How does a binder grip a surface that is part polar backbone and part greasy side chain? This site on a DUF2007 domain-containing protein from Bacteroidota poses that problem: a strand offers hydrogen-bonding groups and a charged lysine, while nearby helix and loop residues offer hydrophobic surface. The binder is a nanobody. All structures and outcomes here are computed rather than measured, with each effect coming from a comparison of predicted interfaces.

Target sequence: MSNWNSVFKTSIQHQAEIVKDVLLDNNIEAVLLNQKDSSYHFGSMEVKVEQSNVIKALKIIGDLDFS

Starting nanobody: EVQLVESGGGLVQPGGSLRLSCAASGFTFSDYFMSWVRQAPGKGLEWIGTIYGEGLTFYNPSLKSLVTISRDNSKNTLYLQMNSLRAEDTATYYCAADRVFVAIDDVEFLEYWGQGTTVTVSS

Predicted structure:
């Protein structure tokens, strides 16, 4: 069974949706987890991919404009 | 217990170079995204860059020509090499860690933080 790993975490839902869509456009299966954590650190939006795609996903995410 | 301890800060002249170190303990170093973040006096946090795995490195585009991030897994140590320093680079420099790549706008929410080391660039 493949392990699913978070490759991107943000408090901004729109950023997470853009990242998921870009990964899907690059043929990387990605899921968006909207997890309201009762610990109150912040409401996390996480994008997860299979472990085999982690490095490829990170390179794609890193090419997005994070200035 | 997770600990991140920065060192190597101090006074440096404009145009000078400085290498900062961050000693890490209490977690599997290679499994974490390691980041450098700085805060100039009276300013907000500024992300410098993040390194993951065998050396996959992401930089703030405005700082990319001035800095190099590296790691030494045998010493559980993160490094920041800074060159051609300017007065505007005066700041407290923090080492931080998270298991996930955190969006640049959310760097204040990185899971583990060091106490910082102060760099002053002054003639």
């Amino acid at each position: 069974m493949s392990n699913w790993n978070s490759v991107f975490k943000t408090s901004i839902q729109h950023q997470a949706e853009i990242v998921k869509d870009v990964l899907l456009d690059n043929n990387i299966e990605a899921v968006l987890l909207n997890q309201k954590d009762s610990s109150y650190h912040f409401g996390s939006m996480e994008v997860k991919v299979e472990q085999s795609n982690v490095i490829k996903a990170l390179k794609i995410i890193g090419d997005l404009d994070f200035s | 217990e997770v600990q991140l301890v920065e060192s190597g800060g101090g006074l440096v002249q404009p145009g000078g170079s400085l290498r900062l170190s961050c000693a890490a303990s209490g977690f599997t170093f290679s499994d974490y995204f390691m980041s450098w973040v700085r805060q100039a006096p009276g300013k907000g946090l500024e992300w410098i860059g993040t390194i993951y795995g065998e050396g996959l490195t992401f930089y703030n585009p405005s700082l990319k020509s001035l800095v190099t991030i590296s790691r030494d897994n045998s010493k559980n140590t993160l490094y920041l090499q800074m060159n051609s320093l300017r007065a505007e680079d005066t700041a407290t420099y923090y080492c931080a860690a998270d298991r996930v790549f955190v969006a640049i706008d959310d760097v204040e929410f990185l899971e583990y933080w060091g106490q910082g080391t102060t760099v002053t660039v002054s003639s």

Numbering runs sequentially along each chain and follows no antibody scheme. At the start, the nanobody's CDR1 and CDR2 loops rest on the target helix around L58, and CDR3 follows the target strand from S6 to T10. Each trial makes one mutation in the best design so far and is judged against it. Only mutations that rank higher are carried forward.

## Trial 1: V100

What happens with V to L at position 100, in CDR3?

Result: The mutation is predicted to weaken binding. V100 lies against target S6, V7, F8 and K9, whereas the leucine variant cannot be placed reliably. The longer side chain may fit poorly against the strand.

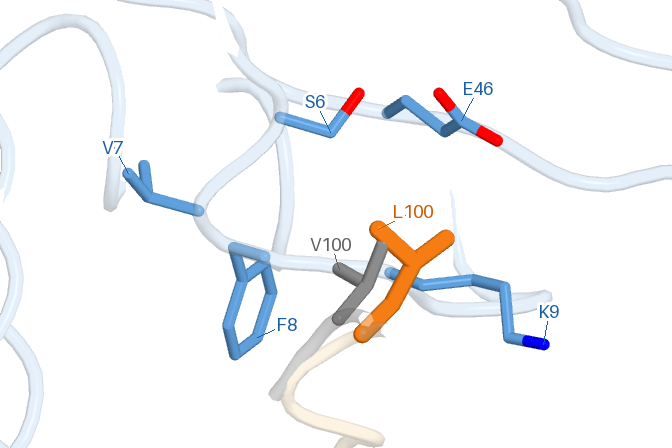
V to L at position 100 near target S6 to K9, with the old side chain gray, the new one orange and target residues blue. Only one of the repeated predictions is pictured each time, with dashes for its possible hydrogen bonds; the discussion ignores those that don't recur across predictions.

## Trial 2: F109

How does F to L at position 109, late in CDR3, fare?

Result: It ranks higher and is kept. F109 touches target F42, while L109 settles against target K9, T10 and S11. A smaller aliphatic group may suit the strand's end better, even though binder F101 loses contact with target F66 and binder D106 loses a hydrogen bond to target T10.

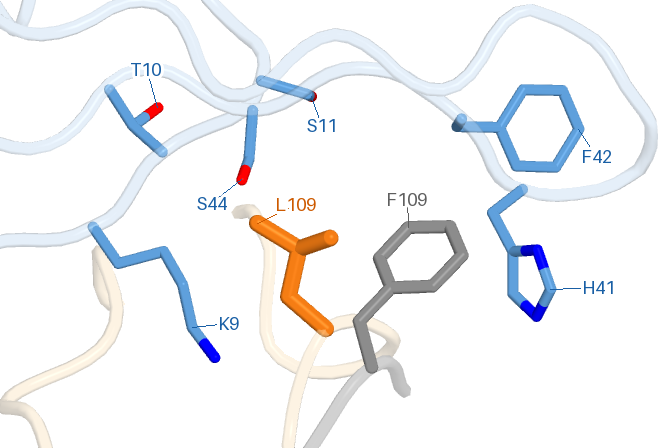
F to L at position 109, with target K9, T10, S11 and F42.

## Trial 3: A103

What follows from A to H at position 103, in mid-CDR3?

Result: Affinity is expected to fall sharply. A103 nestles against target F8 and T10 and forms a backbone hydrogen bond with target K9. Histidine yields no dependable binding arrangement, perhaps because its ring lacks room.

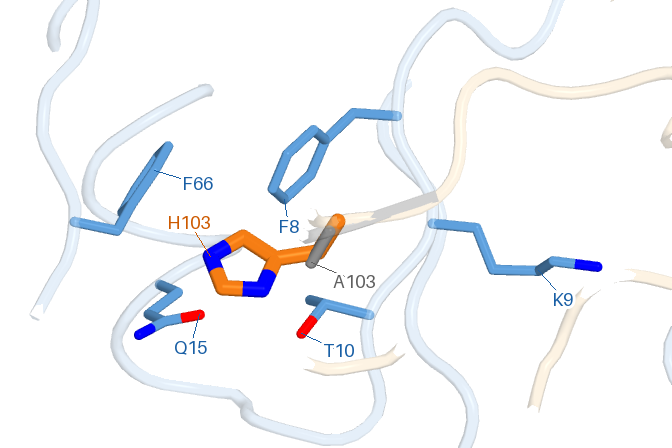
A to H at position 103, with target F8, K9 and T10.

## Trial 4: V100

What does V to T at position 100 do?

Result: It is predicted to strengthen binding and is carried forward. Threonine has nearly valine's shape but swaps a methyl for a hydroxyl. It still rests on target S6 and K9, and adds hydrogen bonds to the S6 side chain and the backbone of S6, V7 and F8. These probably account for the gain.

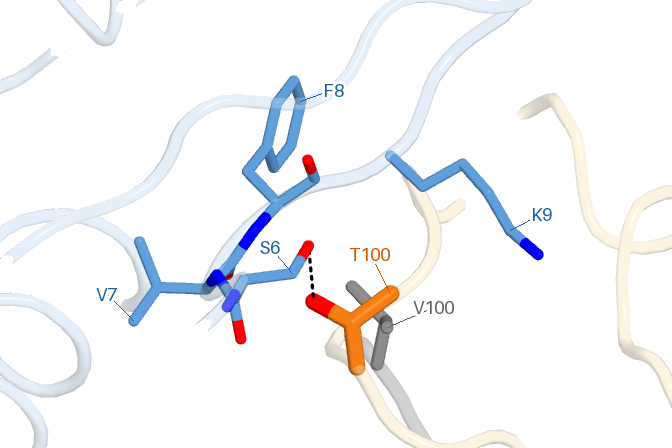
V to T at position 100, with target S6, V7, F8 and K9.

## Trial 5: T100

How about T to Y at position 100?

Result: The variant ranks far lower. Where threonine hydrogen-bonds to the target strand, tyrosine gives no trustworthy model of the complex. It too has a hydroxyl, but its bulky ring probably cannot deliver it to the same spot.

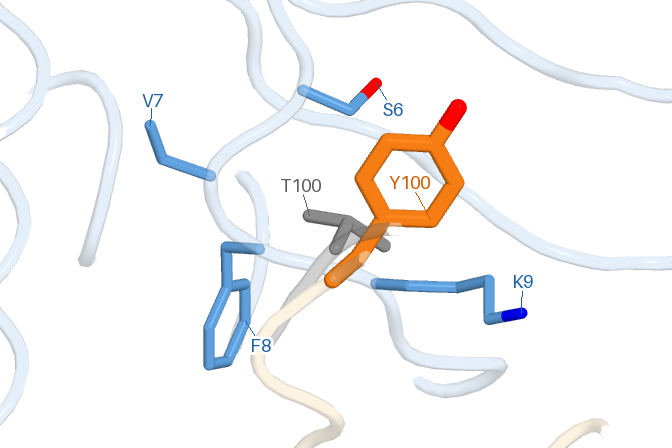
T to Y at position 100, with target S6 to K9.

## Trial 6: L109

What is the effect of L to T at position 109?

Result: Predicted binding is much weaker. T109 touches target F42 in place of K9, T10 and S11. Binder D106 regains its bond to target T10, but binder T100 loses its bond to target V7, and binder V102 loses contact with target K9. A small polar residue here may unsettle the loop.

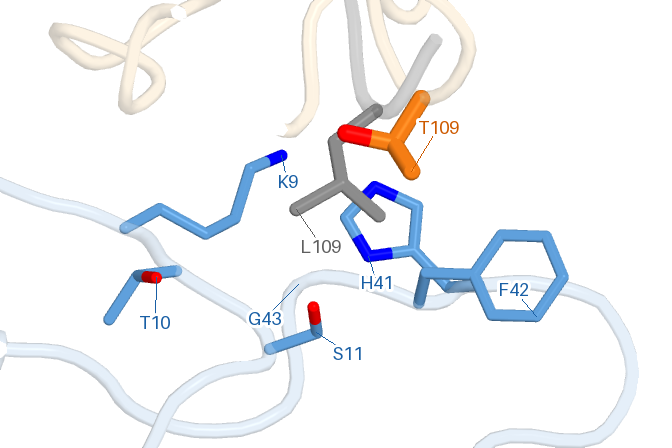
L to T at position 109, with target K9, T10, S11 and F42.

## Trial 7: I104

Where does I to P at position 104, in CDR3, rank?

Result: It ranks higher and becomes the best design so far. By this stage I104 has no lasting contact with the target, whereas P104 lies against target F66. Proline often pairs well with aromatic rings, and its rigidity may also steady the loop.

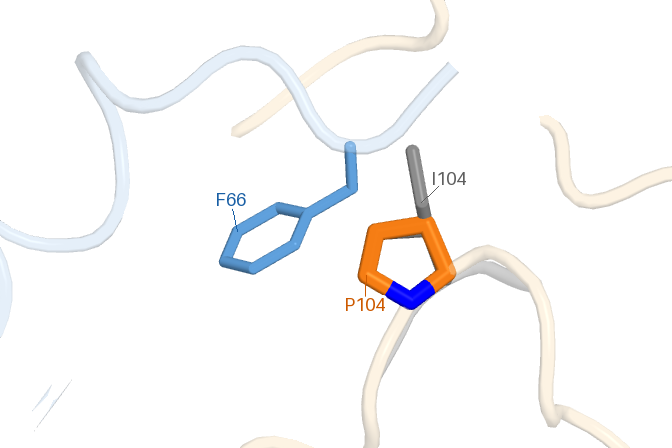
I to P at position 104, with target F66.

## Trial 8: F33

What happens with F to I at position 33, in CDR1?

Result: The mutation is expected to reduce affinity greatly. F33 leans on L58 of the target helix, but I33 makes no consistent contact. Both are hydrophobic, so the ring's reach seems to matter.

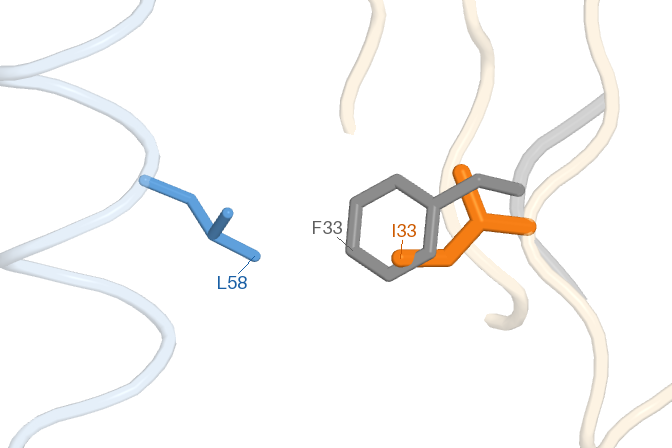
F to I at position 33, with target L58.

## Trial 9: L109

How does L to V at position 109 compare?

Result: The ranking is about level, so leucine stays. L109 now touches target K9, T10, S11 and F42. V109 contacts only K9 but adds a backbone hydrogen bond to it, and binder D106 regains its bond to target T10. These gains may offset the lost packing.

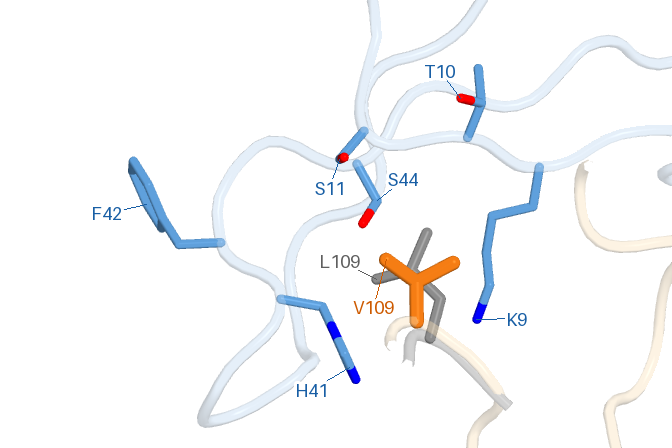
L to V at position 109, with target K9, T10, S11 and F42.

## Trial 10: D105

What does D to G at position 105, in CDR3, do?

Result: Predicted binding is essentially unchanged, and aspartate remains. Glycine gives up the hydrogen bond to target Q15, which suggests that this bond adds little overall.

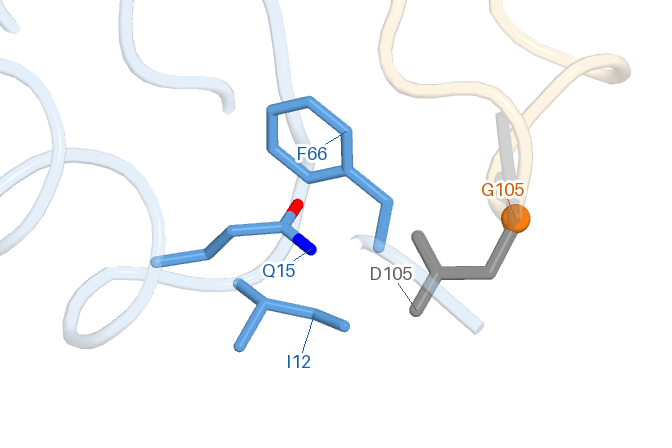
D to G at position 105, with target I12, Q15 and F66.

## Trial 11: F101

What follows from F to K at position 101, in CDR3?

Result: Lysine is predicted to weaken binding. The backbone hydrogen bond with target K9 survives, but the side chain leaves target F8 and I61 for L58. A flexible, charged chain is probably a poor substitute for a ring on this hydrophobic patch.

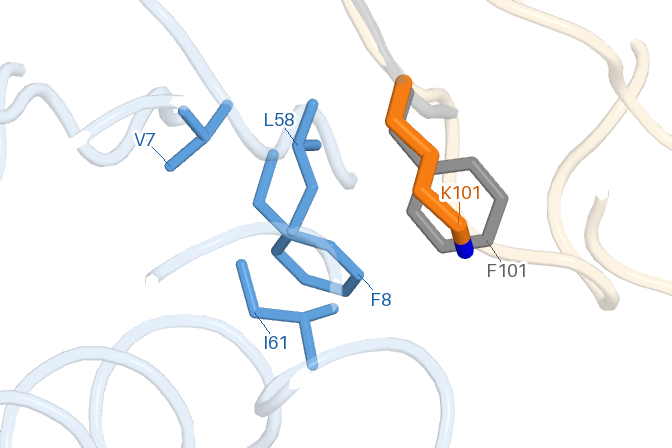
F to K at position 101, with target F8, L58 and I61.

## Trial 12: P104

How does P to Y at position 104 fare?

Result: It ranks lower. Tyrosine keeps the contact with target F66 and even adds a hydrogen bond to its backbone, so the contacts do not explain the drop. Losing proline's rigidity is one possible cause.

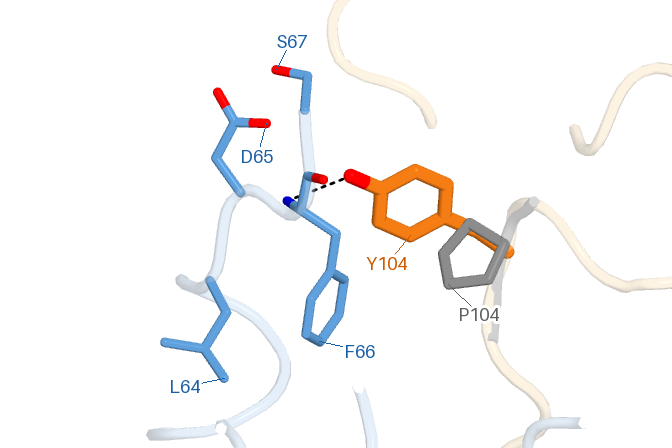
P to Y at position 104, with target L64 to S67.

## Trial 13: T100

What is the effect of T to R at position 100?

Result: A large loss of affinity is expected. Arginine forms a salt bridge with target E46, but forfeits threonine's hydrogen bonds and brings positive charge close to target K9. Binder F101 also loses contact with target F8. Together these costs appear to outweigh the new bridge.

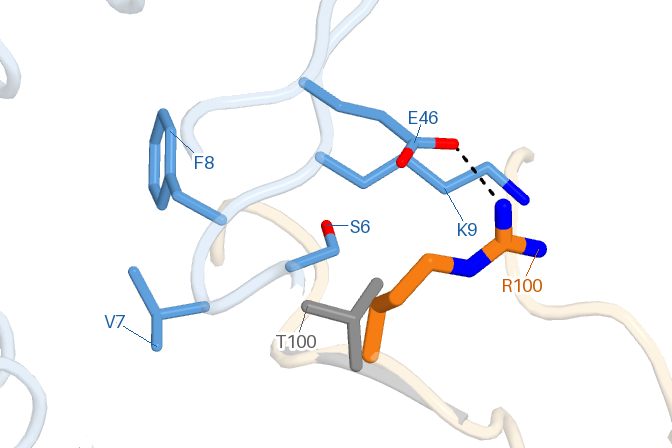
T to R at position 100, with target S6 to K9 and E46.

## Trial 14: F101

Where does F to V at position 101 rank?

Result: It falls far below the best design so far. Valine retains the backbone bond with target K9 and the contact with target F8, but no longer reaches target I61. It seems too short to span strand and helix.

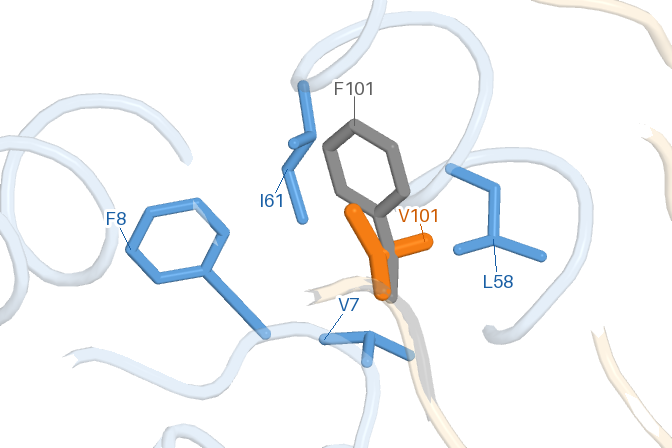
F to V at position 101, with target F8 and I61.

## Trial 15: F101

How about F to Y at position 101?

Result: Expected affinity is about the same, and phenylalanine stays. Tyrosine likewise touches target F8 and I61 and keeps the backbone bond with target K9. The shared ring appears to do the work.

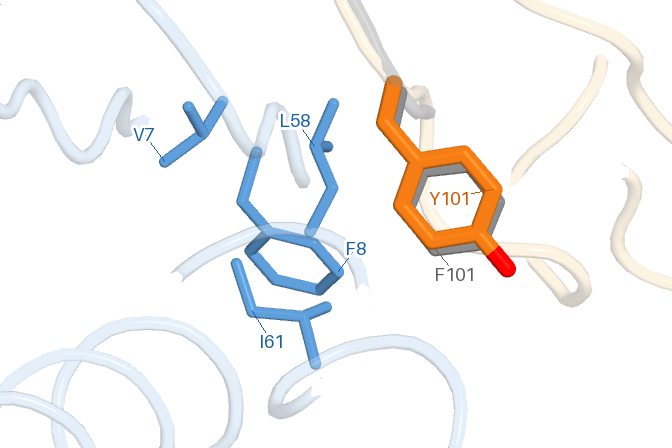
F to Y at position 101, with target F8 and I61.

## Trial 16: A103

What happens with A to P at position 103?

Result: Binding is predicted to weaken greatly. Proline keeps contact with target F8 and T10 and adds F66, while binder Y52 gains contact with target V54 and binder D106 bonds to target T10. However, proline has no backbone NH to donate, and the hydrogen bond with target K9 disappears, a likely reason for the drop.

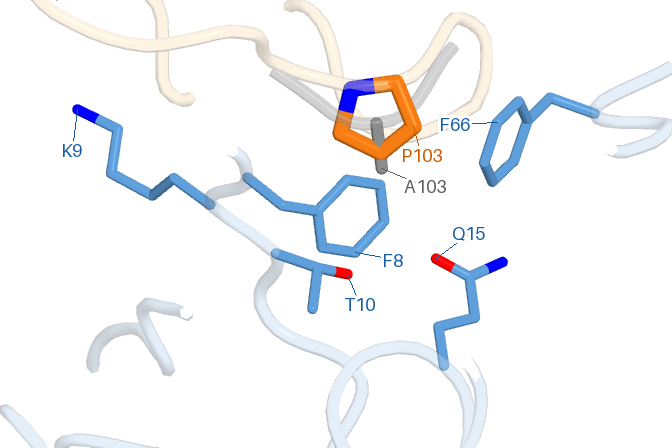
A to P at position 103, with target F8, K9, T10 and F66.

## Trial 17: V102

What does V to D at position 102, in CDR3, do?

Result: This variant ranks much lower. V102 rests against target K9. Aspartate might seem a natural partner for lysine, yet no reliable complex emerges. Nonpolar contact with the lysine's carbon chain, or valine's preference for an extended backbone, may matter more than charge.

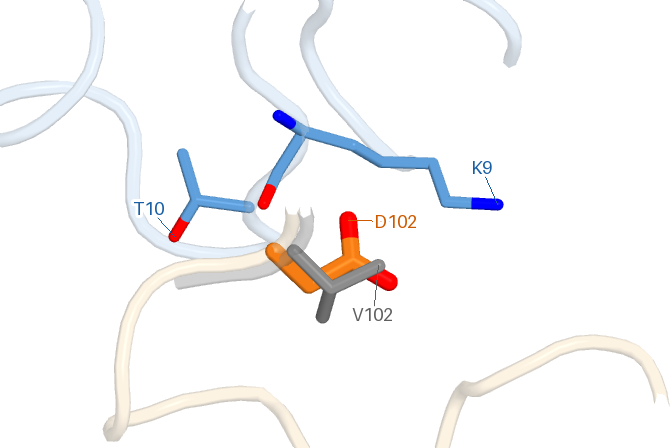
V to D at position 102, overlaid on the earlier design's pose, with target K9 and T10.

## Trial 18: G55

How does G to S at position 55, in CDR2, compare?

Result: The ranking hardly moves, and glycine is retained. Neither residue holds a contact with the target, which probably explains the indifference.

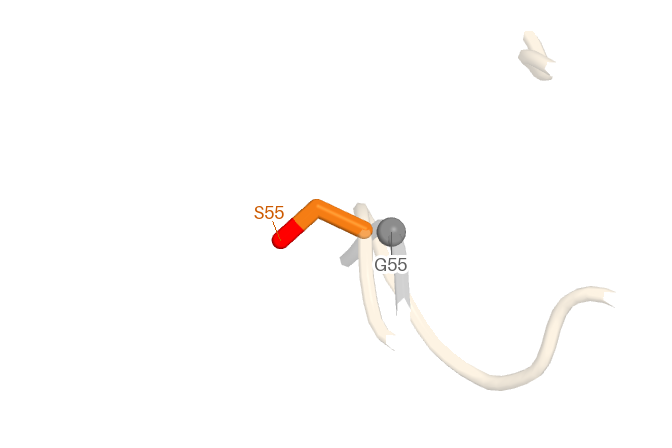
G to S at position 55, with no target residue near enough to draw.

## Trial 19: A103

What follows from A to V at position 103?

Result: Valine is expected to reduce affinity severely. It preserves the contacts with target F8 and T10 and the backbone bond with K9, and also touches target F66, so contacts alone offer no explanation. Since histidine and proline also rank far lower, there may be little room for more than a methyl group.

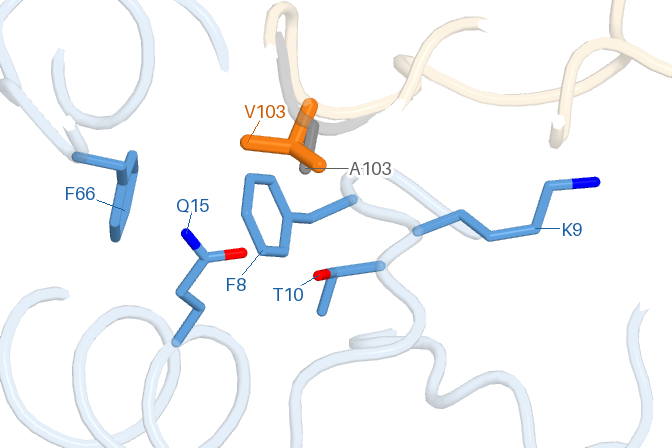
A to V at position 103, with target F8, K9, T10 and F66.

## The best design

The best design overall carries F to L at position 109, V to T at position 100 and I to P at position 104. It ranks far higher than the start, and its interface is predicted with confidence.

Final nanobody: EVQLVESGGGLVQPGGSLRLSCAASGFTFSDYFMSWVRQAPGKGLEWIGTIYGEGLTFYNPSLKSLVTISRDNSKNTLYLQMNSLRAEDTATYYCAADRTFVAPDDVELLEYWGQGTTVTVSS

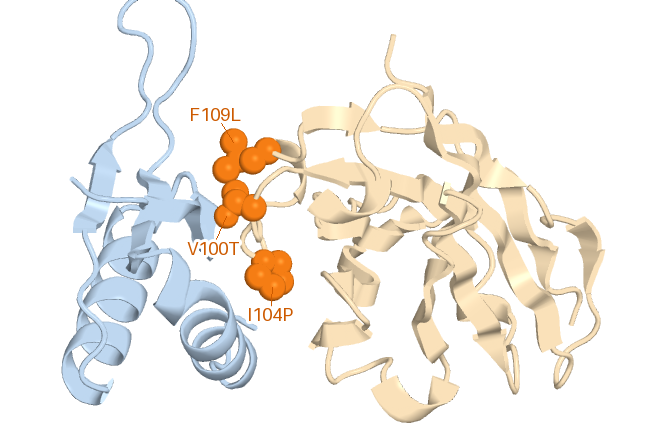
The whole final complex, with the target pale blue, the binder pale orange and side chains that differ from the start as orange spheres.

## What this target wants

The predictions favor a CDR3 that fits closely along the target strand, with binder positions 101 and 103 bonded backbone to backbone with target K9. In the binder, they favor a short hydroxyl-bearing threonine at 100, an aromatic ring at 101 to span target F8 and I61, valine over aspartate at 102, and alanine at 103. Proline does best at 104, against target F66, and 109 prefers aliphatic leucine or valine.

On the target helix, binder F33 supplies a ring that reaches L58. Binder Y52, L56 and F58 also cover that helix, and binder D98 forms a salt bridge with target K9, though no trial tests these four. Binder positions 55 and 105 each tolerate the one mutation tried.

The predictions argue against longer side chains at 100, anything larger than alanine at 103, removing the ring at 33 or 101, threonine at 109, and the charged residues tried at 100 to 102. They favor preserving the close fit along the strand over simply adding another contact.